Edits to a minibinder against Cas2

The target is the CRISPR-associated endoribonuclease Cas2 from Bacillales.

Target sequence: MRRYVIVSYDISDPRRWRKVYKIVRGYGTHIQYSVFLCQLTERDEAELRELLLDVIHHSMDQVIFARLGTVQSKAAERNMTCIGRDFVPMDLKGFVF

Starting binder sequence: SRLEKALFQLKTLIRVLKEVKEYLEDNPDQFGEDRDEILREVKEMLEAAEEMYERLKEKIKEEQ

Structure prediction before any mutation:
Amino acid sequence: MRRYVIVSYDISDPRRWRKVYKIVRGYGTHIQYSVFLCQLTERDEAELRELLLDVIHHSMDQVIFARLGTVQSKAAERNMTCIGRDFVPMDLKGFVF
Amino acid sequence: SRLEKALFQLKTLIRVLKEVKEYLEDNPDQFGEDRDEILREVKEMLEAAEEMYERLKEKIKEEQ
């Protein structure tokens, strides 16, 4: 099943930034410099996460994955996860950070 | 603090959601049949994030 995921990244080093850009552009539509809207299967997302983990600085960089619902899906299927720098989990109306 | 980190995180999410919203509004020929639903989802997420942002701001003020 494919679903839409917003991918937003904060990469401190220009060389890593360019590597991340090249990777993410293979998965979705570029919205603006560091933001993409991607249509991903769960397998696509796993592949993307693995590729990005190989490139980013695990304490300085952050990549945010904000999953949207579909026409058929419930708000409870929305979530936000990240790789890299720690992010604070929180819960709001059918959207879990 | 943890609450201030959460506030910054929400501000980032709000900015990103607004950028996606504006892109979809400015590019009505993108994403085919899915576009209207993506825009609906983004607007709902934005509303929720903005409500949480305001609630968290108030919580931080009350704890000062």

All structures and binding effects here are model predictions, not experimental measurements.

Round 1 makes R2L and leaves predicted affinity essentially unchanged. At the start of the binder's first helix, leucine rests against target Val88 just as arginine does, so this contact does not seem to need the charge. The starting design remains the running best.

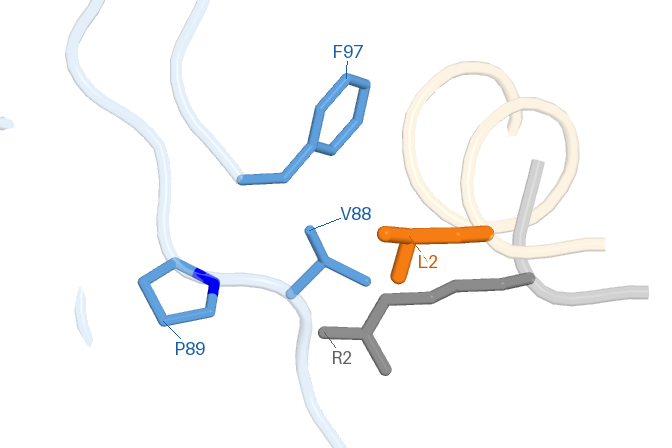
R2L beside target Val88, Pro89 and Phe97, with the old side chain in gray, the new one in orange and target residues in blue. The close-ups each come from a single predicted structure, whose polar contacts are dashed; only those that persist from model to model count as bonds in the text.

Round 2, V16W+D34I+M52I, makes the design far less likely to bind, by the model. In the running best, binder Val16 sits against target Ser8 and Val35, while on the second helix Asp34 hydrogen-bonds to target Tyr4 and Met52 meets target Leu92. The variant cannot be placed reliably. Tryptophan may be too bulky, and an isoleucine side chain cannot hydrogen-bond, but the effects cannot be separated.

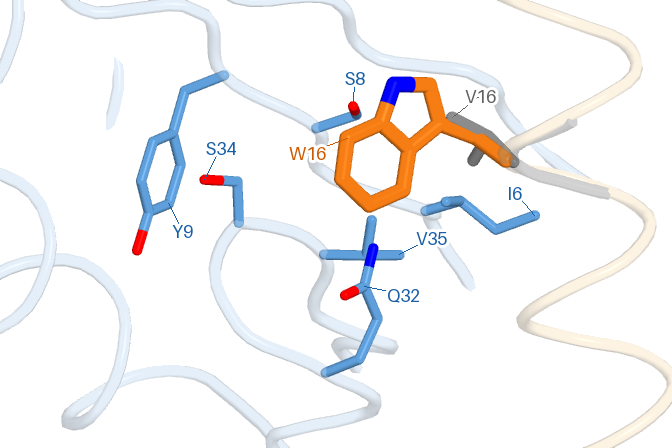
V16W laid onto the earlier pose, near target Ile6, Ser8, Gln32 and Val35.

Round 3 tries L13Q, and predicted affinity decreases sharply. Binder Leu13, midway along the first helix, lies against target Met80 and Phe97. With glutamine there is no dependable pose, plausibly because a polar amide gives up water without finding partners on this greasy patch.

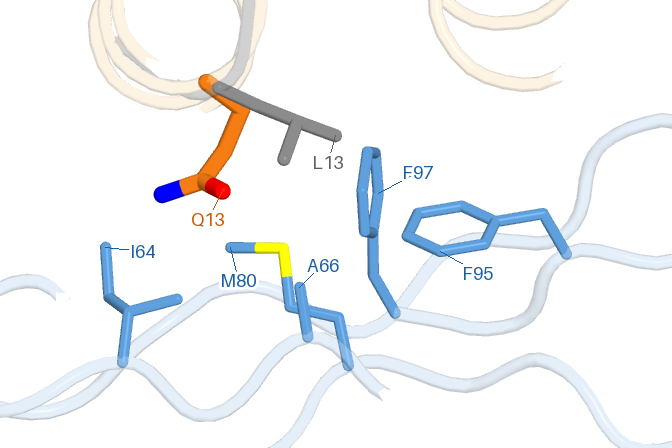
L13Q laid onto the earlier pose, near target Ile64, Met80 and Phe97.

In round 4, Q9T is predicted to strengthen binding. Binder Gln9, on the first helix, touches target loop residues Phe87 and Val88 and hydrogen-bonds to the Val88 backbone. Threonine gives up that bond and settles against target Met80 and Met90, while binder Arg2, Lys5 and Ala6 pick up target Phe97, Asp86 and Phe95, respectively. A compact, partly nonpolar side chain may seat this end of the helix better, even though binder Glu41 loses its salt bridge to target Arg78. Q9T is carried forward.

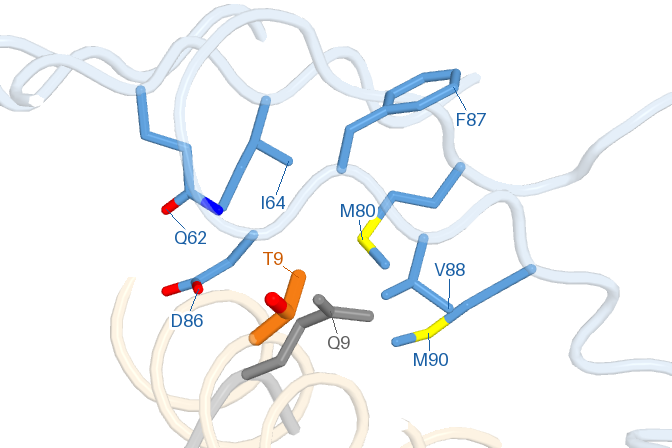
Q9T with target Met80, Phe87, Val88 and Met90.

Round 5 adds M45I, which ranks lower than the new running best. Binder Met45, in the second helix, reaches target Leu68 and Val71, whereas isoleucine meets target Arg78 and Phe95. The recently gained contacts of binder Arg2 and Ala6 also disappear. A shorter side chain that branches next to the backbone probably fits this surface less well, and methionine stays.

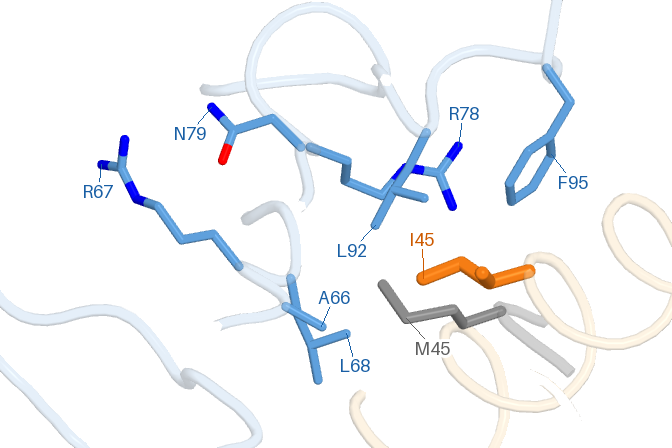
M45I with target Leu68, Arg78 and Phe95.

Round 6, L10R+E19V+E41M, is predicted to destabilize the complex severely. Beforehand, binder Leu10 touches target Met90, Glu19 hydrogen-bonds to target Gln32, and Glu41 lies along target Leu68 and Gly69. No trustworthy arrangement emerges afterward. Charge at a nonpolar contact and the loss of a hydrogen-bonding group are both possible causes.

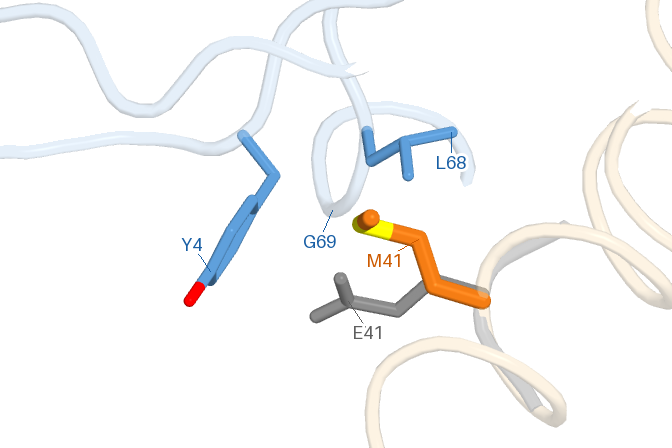
E41M laid onto the earlier pose, near target Tyr4, Leu68 and Gly69.

With T9A+E19K+V20I in round 7, predicted affinity decreases greatly. Binder Ala9 touches target Phe87 in place of Met80 and Met90, and binder Lys19 stays beside target Gln32 without the hydrogen bond. Binder Ile20, also on the first helix, keeps valine's contact with target Ile6 and adds Ile31 and Val35. That extra packing apparently cannot offset the other changes, though none is tested alone.

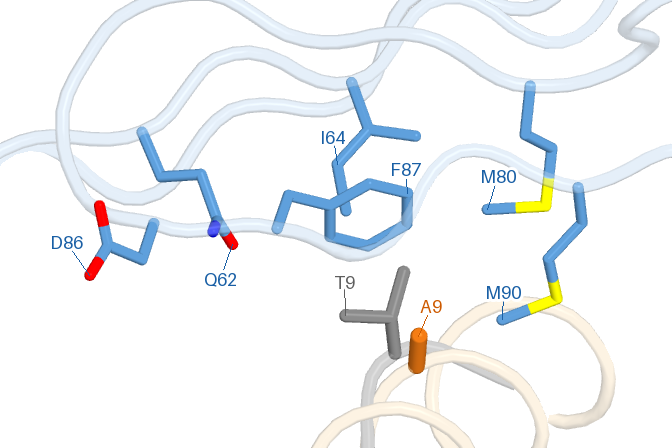
T9A with target Met80, Phe87 and Met90.

Round 8 makes L13Y, which ranks far lower. Tyrosine keeps leucine's contact with target Met80 and extends to Ala66 and Leu92, but binder Val16 comes away from target Val35. The larger ring may disturb how the helix sits. Taken with the glutamine result, this suggests a site suited to a nonpolar side chain of moderate size.

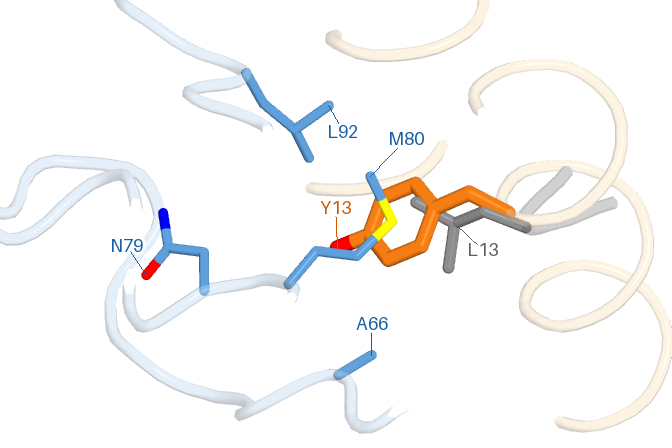
L13Y with target Ala66, Asn79, Met80 and Leu92.

In round 9, F8Y+V20A+M52E is predicted to weaken binding substantially. Binder position 8 only grazes the target with either ring. Ala20 merely brushes target Ile6 and Ile31, where valine sits firmly on Ile6, and Glu52 keeps methionine's contact with target Phe95 but loses Leu92. Thinner packing and a charge beside nonpolar residues could each contribute.

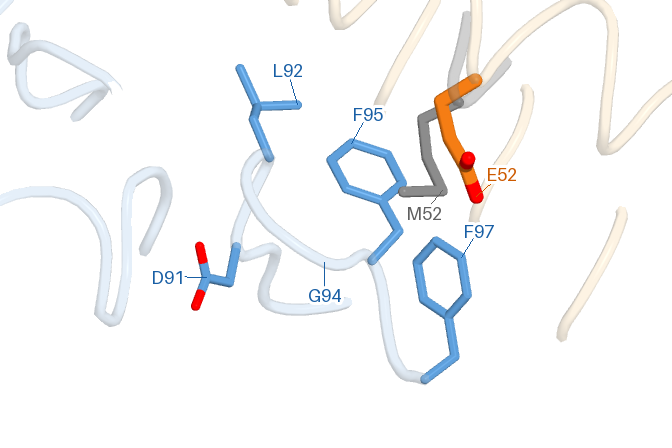
M52E with target Leu92, Phe95 and Phe97.

Round 10 tries F31L, and predicted affinity decreases. Binder Phe31, in the loop between the helices, spans target strand residues Tyr4, Thr29 and Leu37. Leucine reaches only Leu37, which suggests that the breadth of the ring matters as well as its hydrophobicity. The running best still carries Q9T alone.

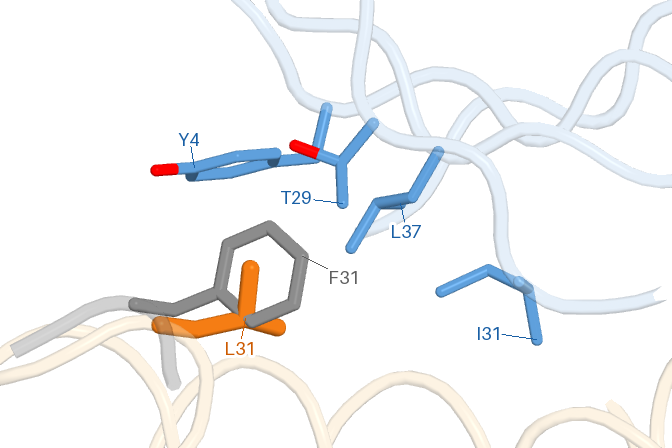
F31L with target Tyr4, Thr29, Ile31 and Leu37.

Round 11 makes L10V+E19D+M45F, and predicted affinity increases. Binder Val10 meets target Phe87 where leucine meets Met90, and the shorter Asp19 preserves the hydrogen bond to target Gln32. Binder Phe45 retains target Val71 and trades Leu68 for Ala66 and Asn79. Meanwhile, binder Thr9 gains a hydrogen bond to target Gln62 and a contact with Ile64, although the round 4 contacts of binder Arg2, Lys5 and Ala6 are lost. The ring may fill its site better than methionine, but the gain belongs to the three edits together, and all enter the running best.

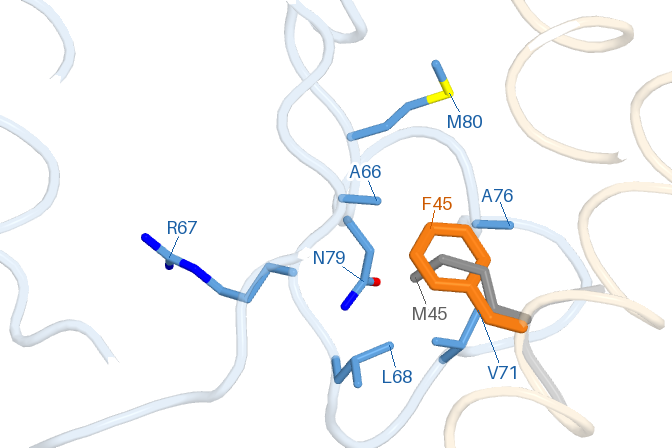
M45F with target Ala66, Leu68, Val71 and Asn79.

F45T, in round 12, is predicted to destabilize the complex markedly. Threonine leaves target Ala66, Val71 and Asn79 for Leu68 and Arg78, and the binder shifts, with its Ala6 and Thr9 both losing target Phe87. As with isoleucine earlier, a short, branched side chain seems unable to cover this site.

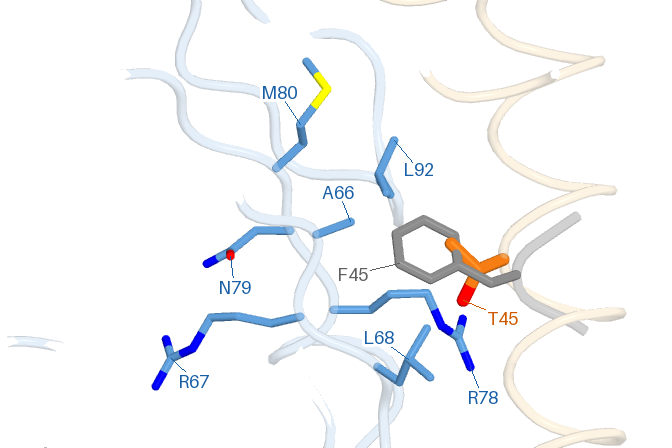
F45T with target Ala66, Leu68, Arg78 and Asn79.

Round 13, I38A, also ranks far lower. Binder Ile38, on the second helix, bridges target Tyr4 and Leu37, while alanine touches only Tyr4. The binder changes position, and its distant Thr9 loses target Gln62 and Ile64. The bulk of isoleucine probably helps hold the whole binder in register.

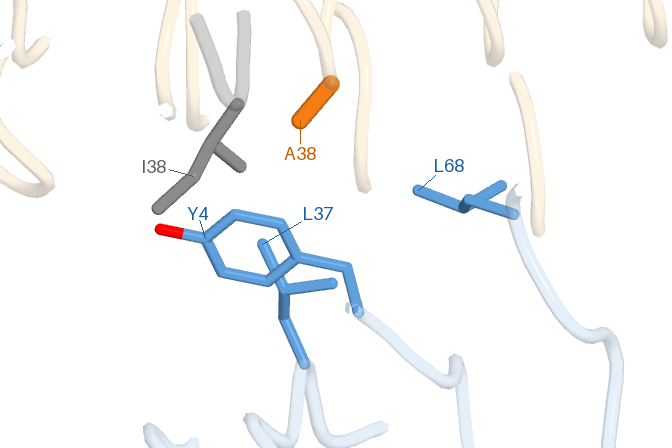
I38A with target Tyr4, Leu37 and Leu68.

After F31D in round 14, the model finds binding much less likely. The binder's ring no longer covers target Tyr4, Thr29 and Leu37, and no reliable pose is found. Aspartate is small and charged, and would probably be costly to bury on this largely nonpolar surface.

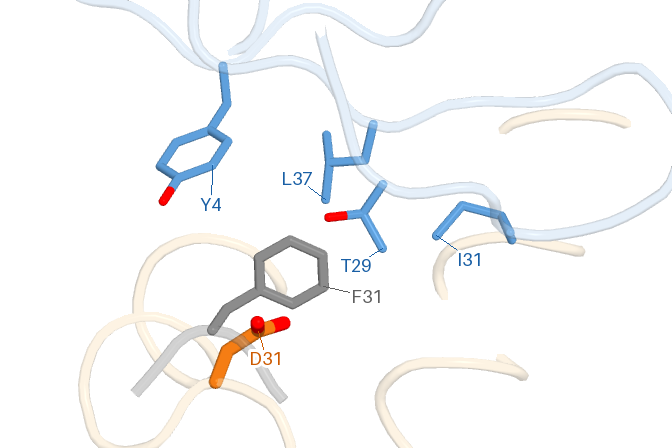
F31D laid onto the earlier pose, near target Tyr4, Thr29 and Leu37.

Round 15 combines L13F+D19P+F31E and is predicted to weaken binding greatly. The original residues engage target Met80, Gln32 and the Tyr4 patch, respectively, but the variant's placement is too uncertain to read contacts from. Phenylalanine could crowd its site, proline could disrupt the first helix, and glutamate puts a charge in place of the loop's ring. No one edit can be singled out.

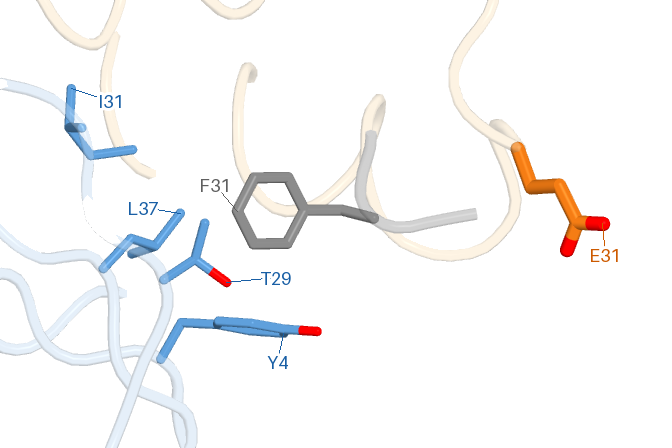
F31E laid onto the earlier pose, near target Tyr4, Thr29 and Leu37.

In round 16, F31R brings a steep decrease in predicted affinity. Without the binder's ring on target Tyr4, Thr29 and Leu37, the model again settles on no convincing complex. Since arginine and aspartate each fare badly alone, the likely problem is replacing a hydrophobic ring with a charge of either sign.

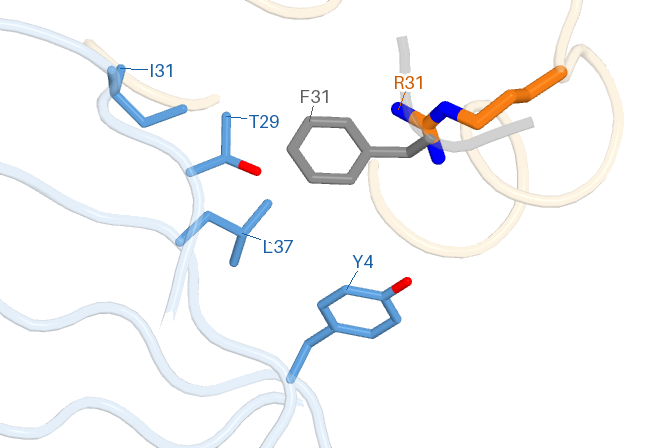
F31R laid onto the earlier pose, near target Tyr4, Thr29 and Leu37.

Round 17 makes T9N, which ranks far below the running best. Asparagine still touches target Phe87 but loses threonine's hydrogen bond to Gln62 and its contact with Ile64. Polarity alone seems insufficient. Threonine's pairing of a hydroxyl with a methyl group may explain why it outranks both asparagine and glutamine.

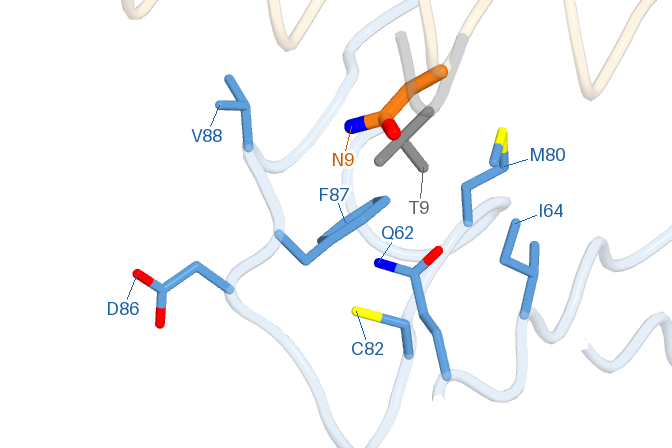
T9N with target Gln62, Ile64 and Phe87.

Round 18, E51I, ranks about level with the running best. Either side chain at this second-helix position only skims target Ser73, so its chemistry probably matters little. Binder Leu56 loses target Phe97 at no evident cost, and the edit is not kept.

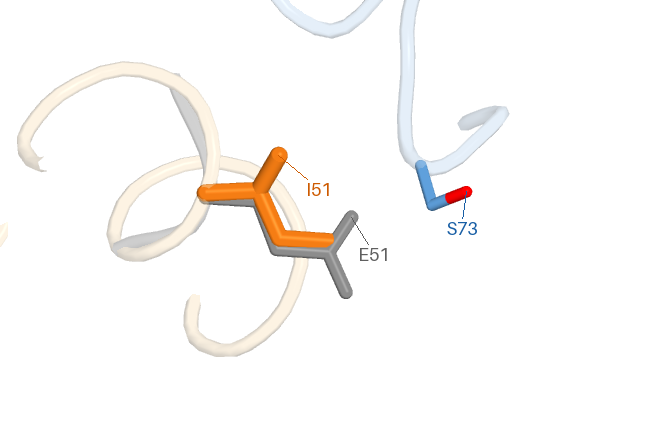
E51I beside target Ser73.

The best design overall is the one from round 11, carrying Q9T+L10V+E19D+M45F. It ranks higher than the start, and its interface is predicted with confidence.

Final binder sequence: SRLEKALFTVKTLIRVLKDVKEYLEDNPDQFGEDRDEILREVKEFLEAAEEMYERLKEKIKEEQ

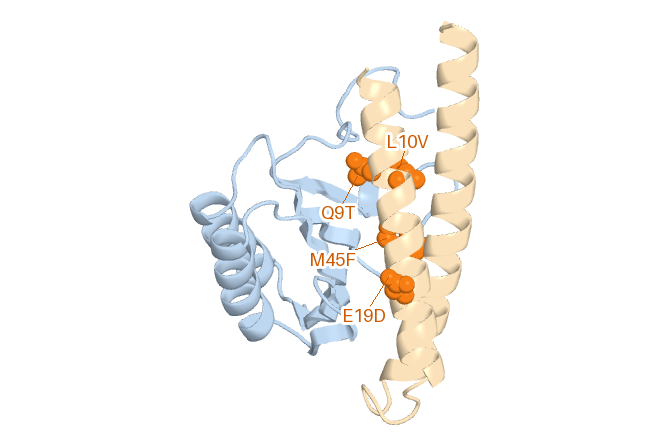
The final complex, with the target in pale blue, the binder in pale orange and side chains that differ from the start as orange spheres.

The predictions favor a binder that covers the target's strands with well-sized hydrophobic side chains. Single edits give the clearest support for an aromatic ring at binder position 31 over target Tyr4, Thr29 and Leu37, isoleucine at 38 on the same patch, and leucine at 13 against target Met80. Position 45 does best with a large nonpolar side chain, here phenylalanine against target Ala66, Val71 and Asn79. Among polar residues, threonine is favored at 9, beside target Gln62 and Ile64. Either acidic residue at 19 can hydrogen-bond to target Gln32, though that position, like the valines at 10, 16 and 20, is varied only in combination. Binder positions 2 and 51 tolerate the hydrophobic replacements tried.

The predictions disfavor charge or a smaller side chain at 31, a polar or oversized residue at 13, short branched residues at 45, trimming 38 to alanine, and an amide at 9. Added contacts are a poor guide by themselves, since tyrosine at 13 touches more of the target than leucine does and still ranks far lower.